The surface this nanobody covers is a patch on a Holliday junction resolvase from the TACK group of archaea, where a helix lies beside a few strands and their connecting loops.

Target sequence: MNRQYARGRAYEYKALIKLREEGWLAQRSAASHSPIDIFAGKGAQTVLIQIKSGKARVKEADRQVLREWAQAFNAKAEIWHFQKRKAISVELVFP

Starting nanobody: EVQLVESGGGLVQTGGSLRLSCTASGSISSFLGMGWYRQVPGTQYELVAGILRGGSTHYEDSVKGRFTISRDNAKNTLYLQMNSLKPEDTGMYYCAGKLRGEKPLSWGQGTQVTVSS

The two are predicted to dock like this:
Amino acid sequence: MNRQYARGRAYEYKALIKLREEGWLAQRSAASHSPIDIFAGKGAQTVLIQIKSGKARVKEADRQVLREWAQAFNAKAEIWHFQKRKAISVELVFP
Amino acid sequence: EVQLVESGGGLVQTGGSLRLSCTASGSISSFLGMGWYRQVPGTQYELVAGILRGGSTHYEDSVKGRFTISRDNAKNTLYLQMNSLKPEDTGMYYCAGKLRGEKPLSWGQGTQVTVSS
Repeated sequence: MNRQYARGRAYEYKALIKLREEGWLAQRSAASHSPIDIFAGKGAQTVLIQIKSGKARVKEADRQVLREWAQAFNAKAEIWHFQKRKAISVELVFP
Repeated sequence: EVQLVESGGGLVQTGGSLRLSCTASGSISSFLGMGWYRQVPGTQYELVAGILRGGSTHYEDSVKGRFTISRDNAKNTLYLQMNSLKPEDTGMYYCAGKLRGEKPLSWGQGTQVTVSS
């Protein structure tokens, strides 16, 4: 099992739990070539989330794809950064 | 205003198939994105599948490999092909789309899908 892949899955699970505790209906995206890891809804609000672990940088091309999907579904787009011994850092990508 | 009307729902056995259709009163090429939502018990909706104007698709993890979203611009129709249906897929399915500008999503009235054991 690829450890980096398994770690990314663990962070997605952690994000899903947090979202659900806050009242969101959160689901994982299955698109293999999409930067969207999670779709979440709460009432009329929708947020699209990319999960990043460690010091990996998010490419501008991935940010643009997130913006396109967010525009097309009337949603916010965020990147959630997970690092050891740090609180989750949330970056707003769209609007 | 562009209206969306769903059809193709019904009662089907586990393992069966259905194809949902969503016909628009105007050109579907005007939508930046379109998708199929289903209502989870309570008041929440979940996006089952989405498609962008450029053809990129998204699927909820539990339906990937079983459901296929597509569109036919000439017929102004969005489709959801649902194969290998499970009782957990039971629900009201809604077509929705986002037009350009500061407009909310356009929604249809829904079509019921019921999957029996």

All structures and outcomes here are computed, not measured. Numbering is sequential along each chain, with no antibody scheme. Mutations are always in the nanobody, and each mutant is built on, and compared with, the best design so far.

At the start, the nanobody's binding loops (CDRs) lie against the target's helix, around Glu68, Trp69, Ala72 and Phe73, while its framework meets the strand carrying the target's Leu25, Gln27 and Arg28.

## Mutant 1

Problem: Does pairing Leu52Phe with His58Gly enhance binding?

Solution: No, predicted binding is greatly diminished. In CDR2, Leu52 packs against the target's Glu68 and Trp69, while His58 hydrogen-bonds to its Ser29 and touches Phe39 and Trp69. The mutant has no reliable placement. Added bulk at 52 or the missing side chain at 58 could be responsible.

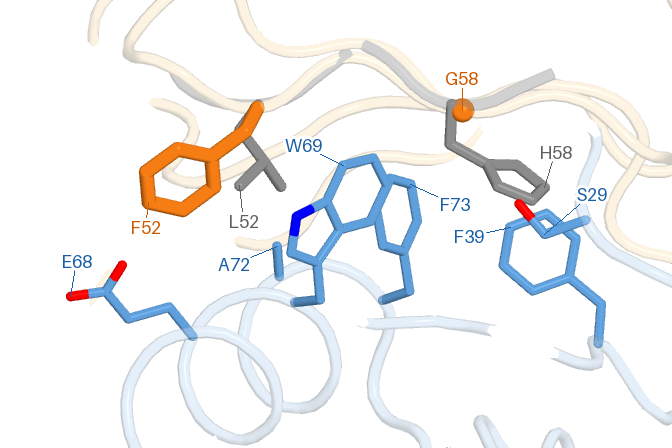
Leu52Phe and His58Gly near the target's Phe39 and Trp69, with old side chains gray, new ones orange and target residues blue. Only one of the repeated predictions is pictured each time, with dashes for its possible hydrogen bonds; some don't hold up in repeat predictions, and the text doesn't count them.

## Mutant 2

Problem: Does Leu105Asn gain or lose affinity?

Solution: It loses a great deal of predicted affinity. Leu105, in CDR3, rests on the target's Phe73 and Asn74, and with asparagine no convincing complex forms. A polar amide is probably a poor partner for that aromatic ring.

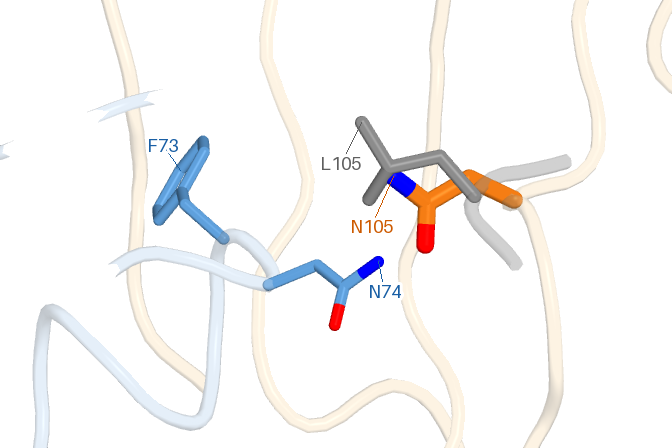
Leu105Asn overlaid on the earlier pose, by the target's Phe73 and Asn74.

## Mutant 3

Problem: Should I prioritize Leu52Ile?

Solution: Yes, predicted binding rises. Isoleucine keeps leucine's contacts with the target's Glu68 and Trp69 and also reaches Ala72. Equally large and greasy but branched differently, it may fit the helix more snugly here. The mutation carries forward.

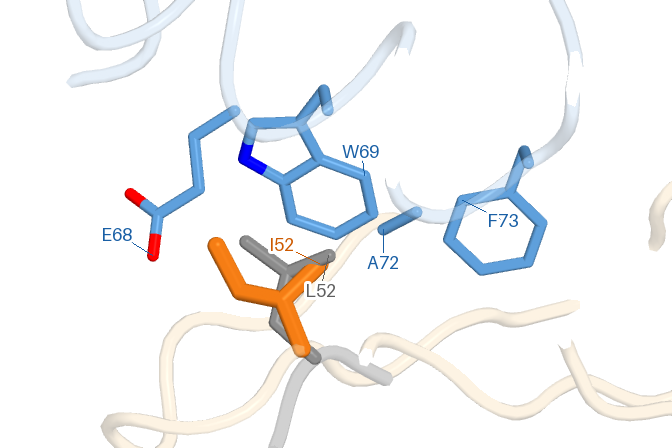
Leu52Ile beside the target's Glu68, Trp69 and Ala72.

## Mutant 4

Problem: Is binding enhanced by Gly33Asn?

Solution: No, computed binding drops sharply. Gly33, in CDR1, only grazes the target's Ala72 and Phe73, yet replacing it leaves no dependable pose. There may be no room for a side chain, or the loop may need glycine's flexibility.

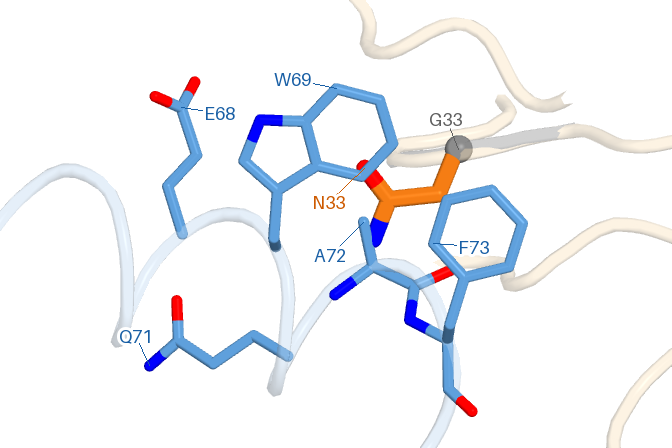
Gly33Asn overlaid on the earlier pose, near the target's Ala72 and Phe73.

## Mutant 5

Problem: Which way does His58Leu move affinity?

Solution: Up, in the model. Leucine gives up the hydrogen bond to the target's Ser29 and packs against its Ile36, Phe39 and Trp69, a hydrophobic cluster that plausibly prefers a nonpolar partner. Elsewhere, the nanobody's Gln44 gains contact with the target's Lys42 and Gly43, while Ile52 loses Ala72. This becomes the best design so far.

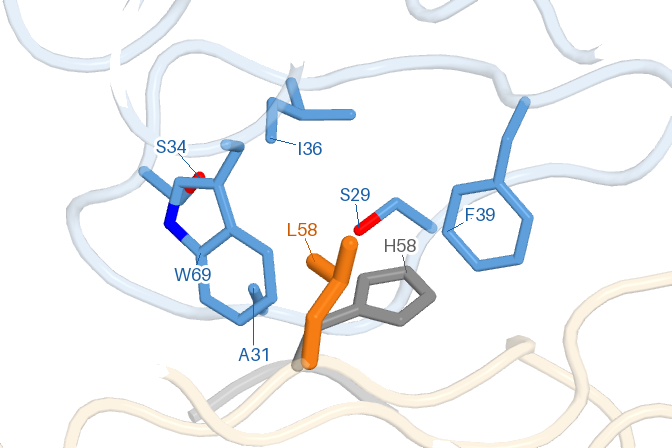
His58Leu among the target's Ser29, Ile36, Phe39 and Trp69.

## Mutant 6

Problem: Is Ile52Leu with Ser56Glu worth making?

Solution: Yes, binding is expected to rise. The restored leucine touches the target's Glu68 and Trp69, just as isoleucine does. Ser56, in CDR2, skims the target's Trp69, while glutamate there sits near Glu68, where like charges should repel. These contacts don't explain the gain, and neither mutation can be credited alone. Both carry forward.

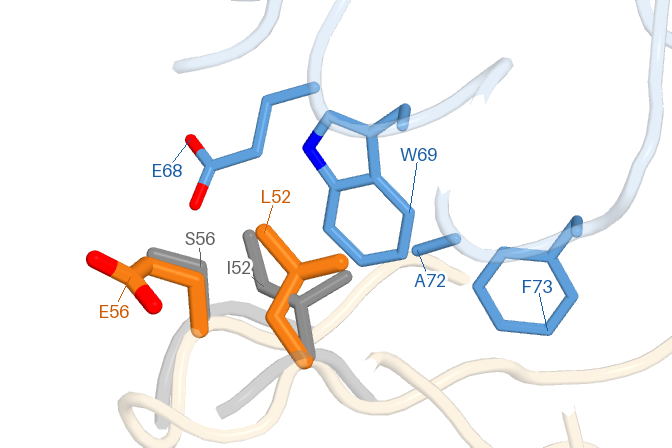
Ile52Leu and Ser56Glu near the target's Glu68 and Trp69.

## Mutant 7

Problem: Do Lys98Asn and Lys103Thr together enhance binding?

Solution: No, predicted binding is essentially unaltered. In CDR3, Lys98 lies against the target's Ala72 and Asn74. Asparagine keeps the first contact and trades the second for a hydrogen bond to the target's Gln71 backbone. Residue 103 only brushes Asn74 either way. Neither mutation is kept.

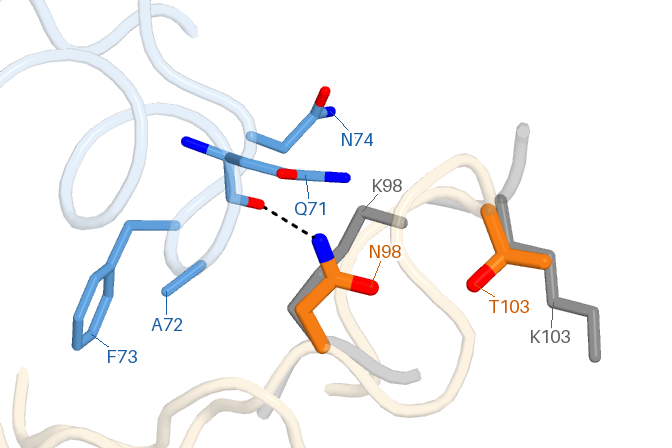
Lys98Asn and Lys103Thr, with the target's Gln71, Ala72 and Asn74.

## Mutant 8

Problem: Does Lys98Asn alone gain or lose affinity?

Solution: Neither, by prediction. The hydrogen bond to the target's Gln71 appears again, and the nanobody's Tyr37 again picks up the target's Phe73. The new contacts may simply offset the lost lysine packing, and Lys98 stays.

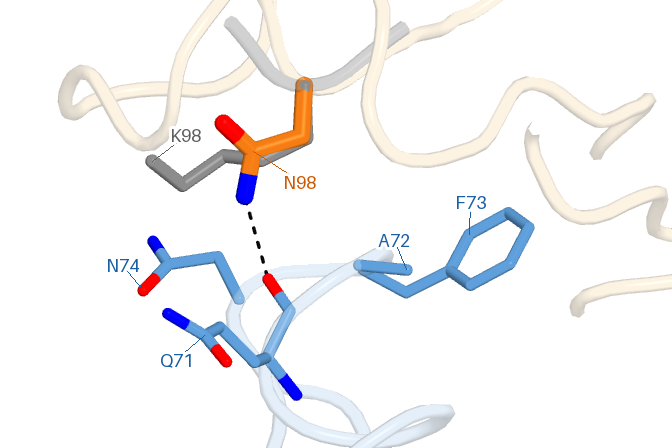
Lys98Asn beside the target's Gln71, Ala72 and Asn74.

## Mutant 9

Problem: Should I prioritize Lys103Thr on its own?

Solution: There is no particular reason to, as modelled binding is unchanged. Both side chains make only glancing contact with the target's Asn74, so little seems to be at stake. Lys103 stays.

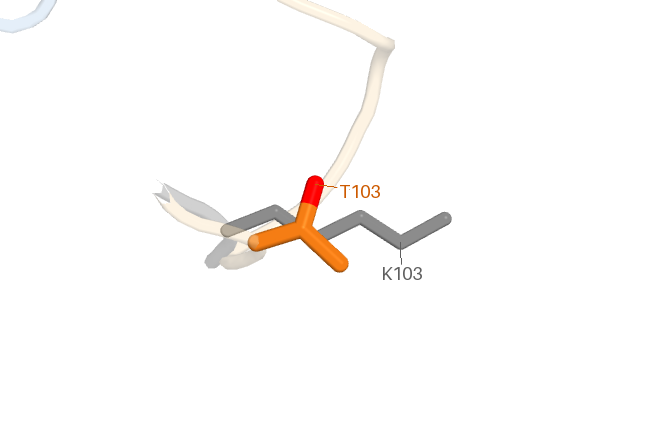
Lys103Thr, with no target residue close enough to draw.

## Mutant 10

Problem: Is binding enhanced by Gly35Glu with Leu52Asn?

Solution: No, it is predicted to be far weaker, with no trustworthy pose. Gly35, in CDR1, sits just off the target's Phe73, and Leu52 covers its Glu68 and Trp69. Both mutations bring polar groups to an aromatic surface, and either could do the damage.

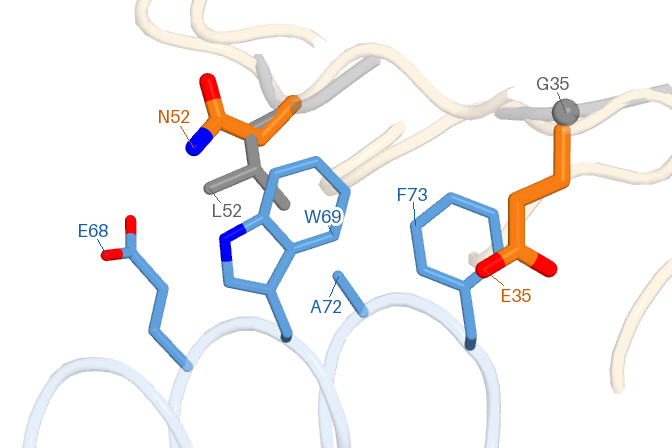
Gly35Glu and Leu52Asn overlaid on the earlier pose, near the target's Trp69 and Phe73.

## Mutant 11

Problem: What does Pro104Ser do to affinity?

Solution: The model shows neither gain nor loss. Proline and serine at this CDR3 position both lie at the fringe of the target's Asn74. The backbone of the nanobody's Lys103 gains a hydrogen bond to that residue without evident benefit, and Pro104 stays.

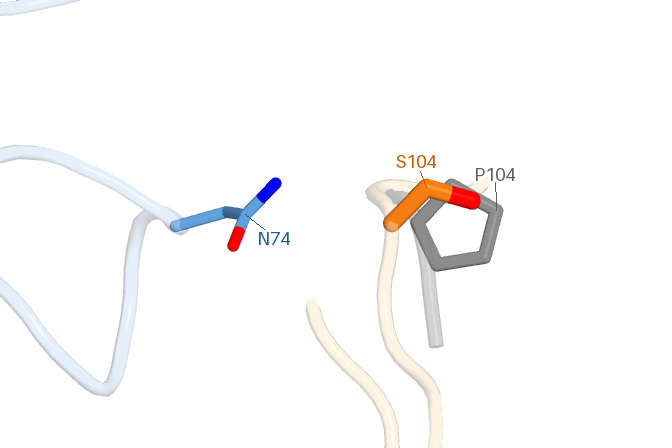
Pro104Ser next to the target's Asn74.

## Mutant 12

Problem: Should Met34Trp with Gly50Val go on my list to make?

Solution: No, predicted binding falls steeply. Met34 in CDR1 lightly touches the target's Phe73, and Gly50 in CDR2 does the same with Trp69 and Phe73. With both enlarged, the nanobody finds no clear position. Crowding is a likely cause, though the two effects can't be separated.

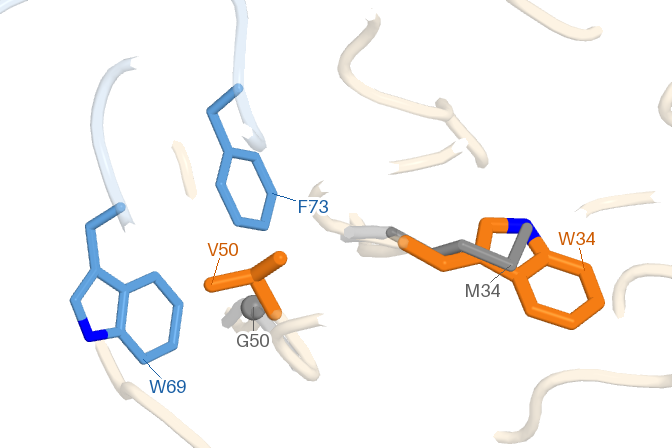
Met34Trp and Gly50Val overlaid on the earlier pose, by the target's Trp69 and Phe73.

## Mutant 13

Problem: Does Gly33Phe enhance binding?

Solution: No, computed binding is much diminished. A ring might seem a good match for the target's Ala72 and Phe73, which glycine hardly reaches, but no credible complex emerges. Since asparagine fares similarly, space or backbone shape probably matters more than polarity.

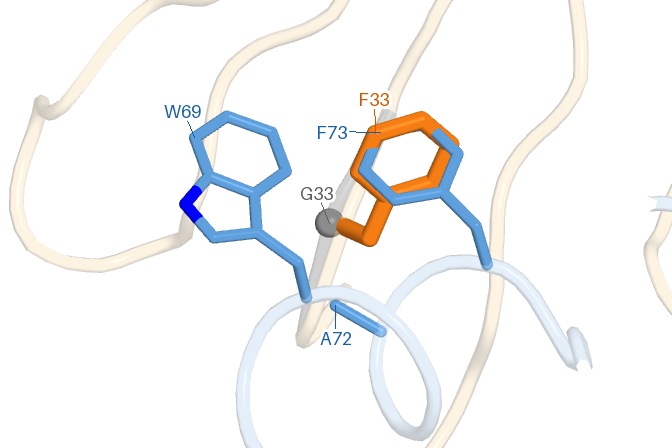
Gly33Phe overlaid on the earlier pose, against the target's Trp69, Ala72 and Phe73.

## Mutant 14

Problem: Does Glu56Lys with Leu58Lys gain or lose affinity?

Solution: It loses heavily in the prediction, and its placement is uncertain. Lysine at 56 could relieve the repulsion from the target's Glu68, but lysine at 58 puts a charge where leucine packs against the target's Phe39 and Trp69. The latter is the likelier culprit, though this pair can't establish that.

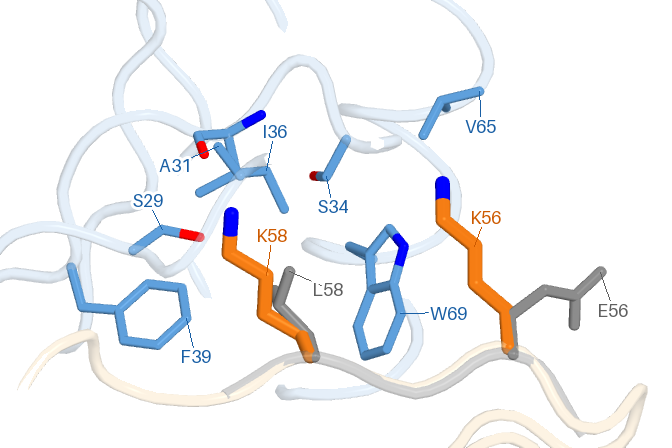
Glu56Lys and Leu58Lys overlaid on the earlier pose, near the target's Ile36, Phe39 and Trp69.

## Mutant 15

Problem: Should I prioritize Leu58Thr?

Solution: No, expected binding falls a long way, and no reliable pose remains. Threonine is shorter than either leucine or histidine, and probably can't fill the space against the target's Phe39 and Trp69 as they do.

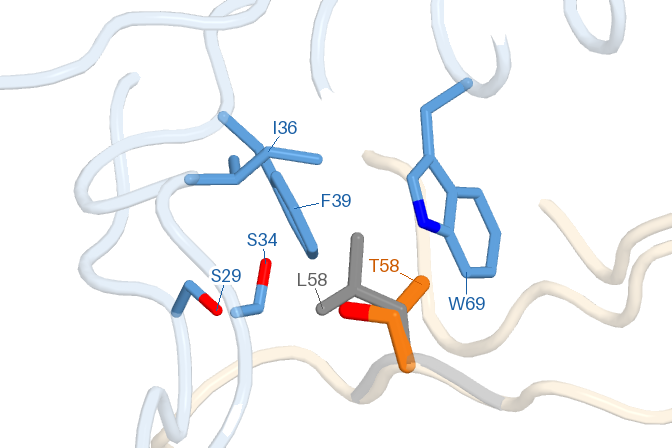
Leu58Thr overlaid on the earlier pose, facing the target's Phe39 and Trp69.

## Mutant 16

Problem: Is binding enhanced by Gly50Asn?

Solution: No, it is greatly diminished in the model. Glycine lies close to the target's Trp69 and Phe73, but the mutant docks differently, with Asn50 touching the target's Leu92 and hydrogen-bonding to its backbone. The shift suggests that the original interface has no room for this side chain.

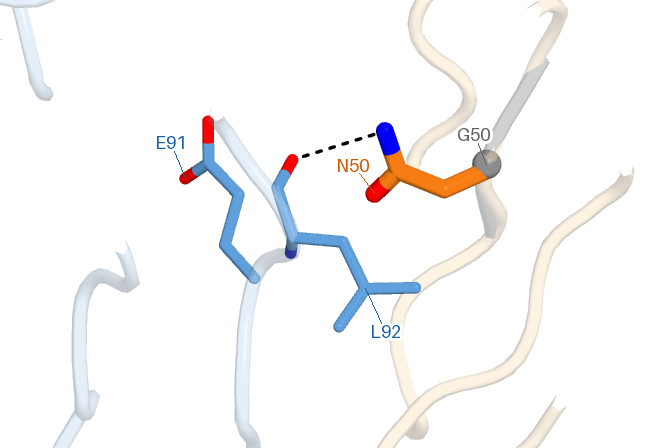
Gly50Asn by the target's Glu91 and Leu92, with the old nanobody overlaid on the new pose.

## Mutant 17

Problem: How does affinity respond to Gly33Lys?

Solution: Predicted affinity plunges, and the nanobody again has no settled place on the target. Polar, aromatic and charged replacements all behave alike, which points to a need for glycine itself beside the target's Ala72 and Phe73.

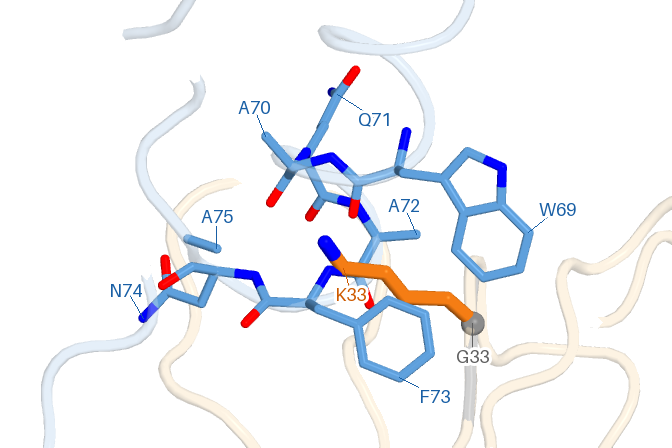
Gly33Lys overlaid on the earlier pose, near the target's Gln71, Ala72 and Phe73.

## Mutant 18

Problem: Is Leu52Val one to prioritize?

Solution: No, modelled binding falls. Valine holds on to the target's Trp69 and touches Phe73, but loses Glu68. One carbon smaller than leucine or isoleucine, it appears to cover the helix less well.

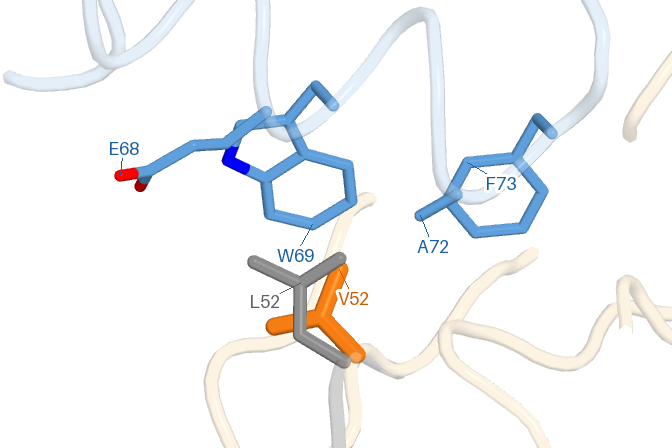
Leu52Val beside the target's Glu68, Trp69 and Phe73.

## Mutant 19

Problem: Does Thr57Ile enhance binding?

Solution: No, predicted binding is about the same. At this CDR2 position, both residues only skim the target's Trp69, so the extra hydrophobic surface probably goes unused. Thr57 stays.

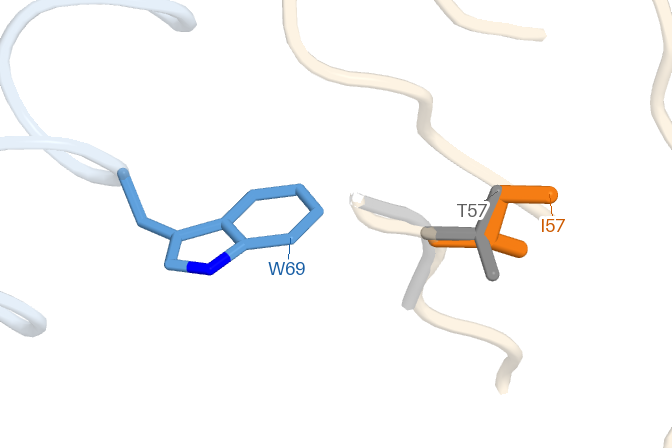
Thr57Ile near the target's Trp69.

## The resulting design

Mutant 6 is the best overall, with a confidently modelled interface and far better predicted binding than the start. It carries Ser56Glu and His58Leu, with position 52 back at leucine.

Final nanobody: EVQLVESGGGLVQTGGSLRLSCTASGSISSFLGMGWYRQVPGTQYELVAGILRGGETLYEDSVKGRFTISRDNAKNTLYLQMNSLKPEDTGMYYCAGKLRGEKPLSWGQGTQVTVSS

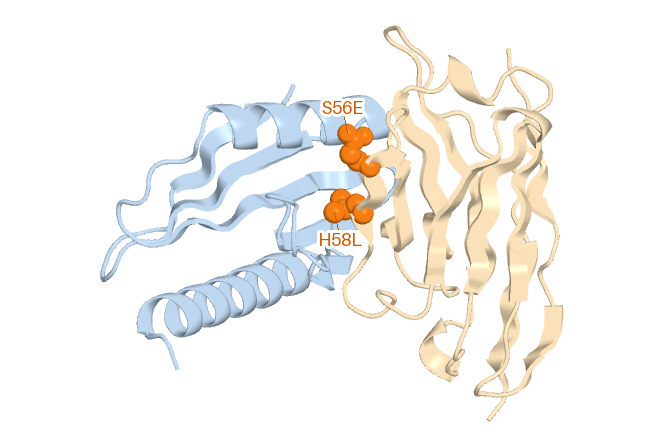
The final complex, with the target pale blue, the nanobody pale orange and the changed side chains as orange spheres.

## What this target wants

The predictions favor medium-sized hydrophobic side chains on the target's aromatic patch: leucine at nanobody position 58 against Phe39 and Trp69, leucine or isoleucine at 52 against Glu68 and Trp69, and leucine at 105 against Phe73. Glu56 belongs to the best design, but its own contribution is unresolved.

The model also has the nanobody's Asp61 forming a salt bridge with the target's Arg28, Tyr59 pairing backbones with its Ala30, and Gln44 hydrogen-bonding to its Gly23 and Gly43, though none of these is tested by mutation. Nanobody positions 57, 98, 103 and 104 accept the substitutions tried, without predicted gain.

The predictions argue against shortening 52 or 58, making 105 polar, or adding a side chain at Gly33 or Gly50. Close to the target's Trp69 and Phe73, a glycine that makes almost no contact may be what lets the surfaces fit.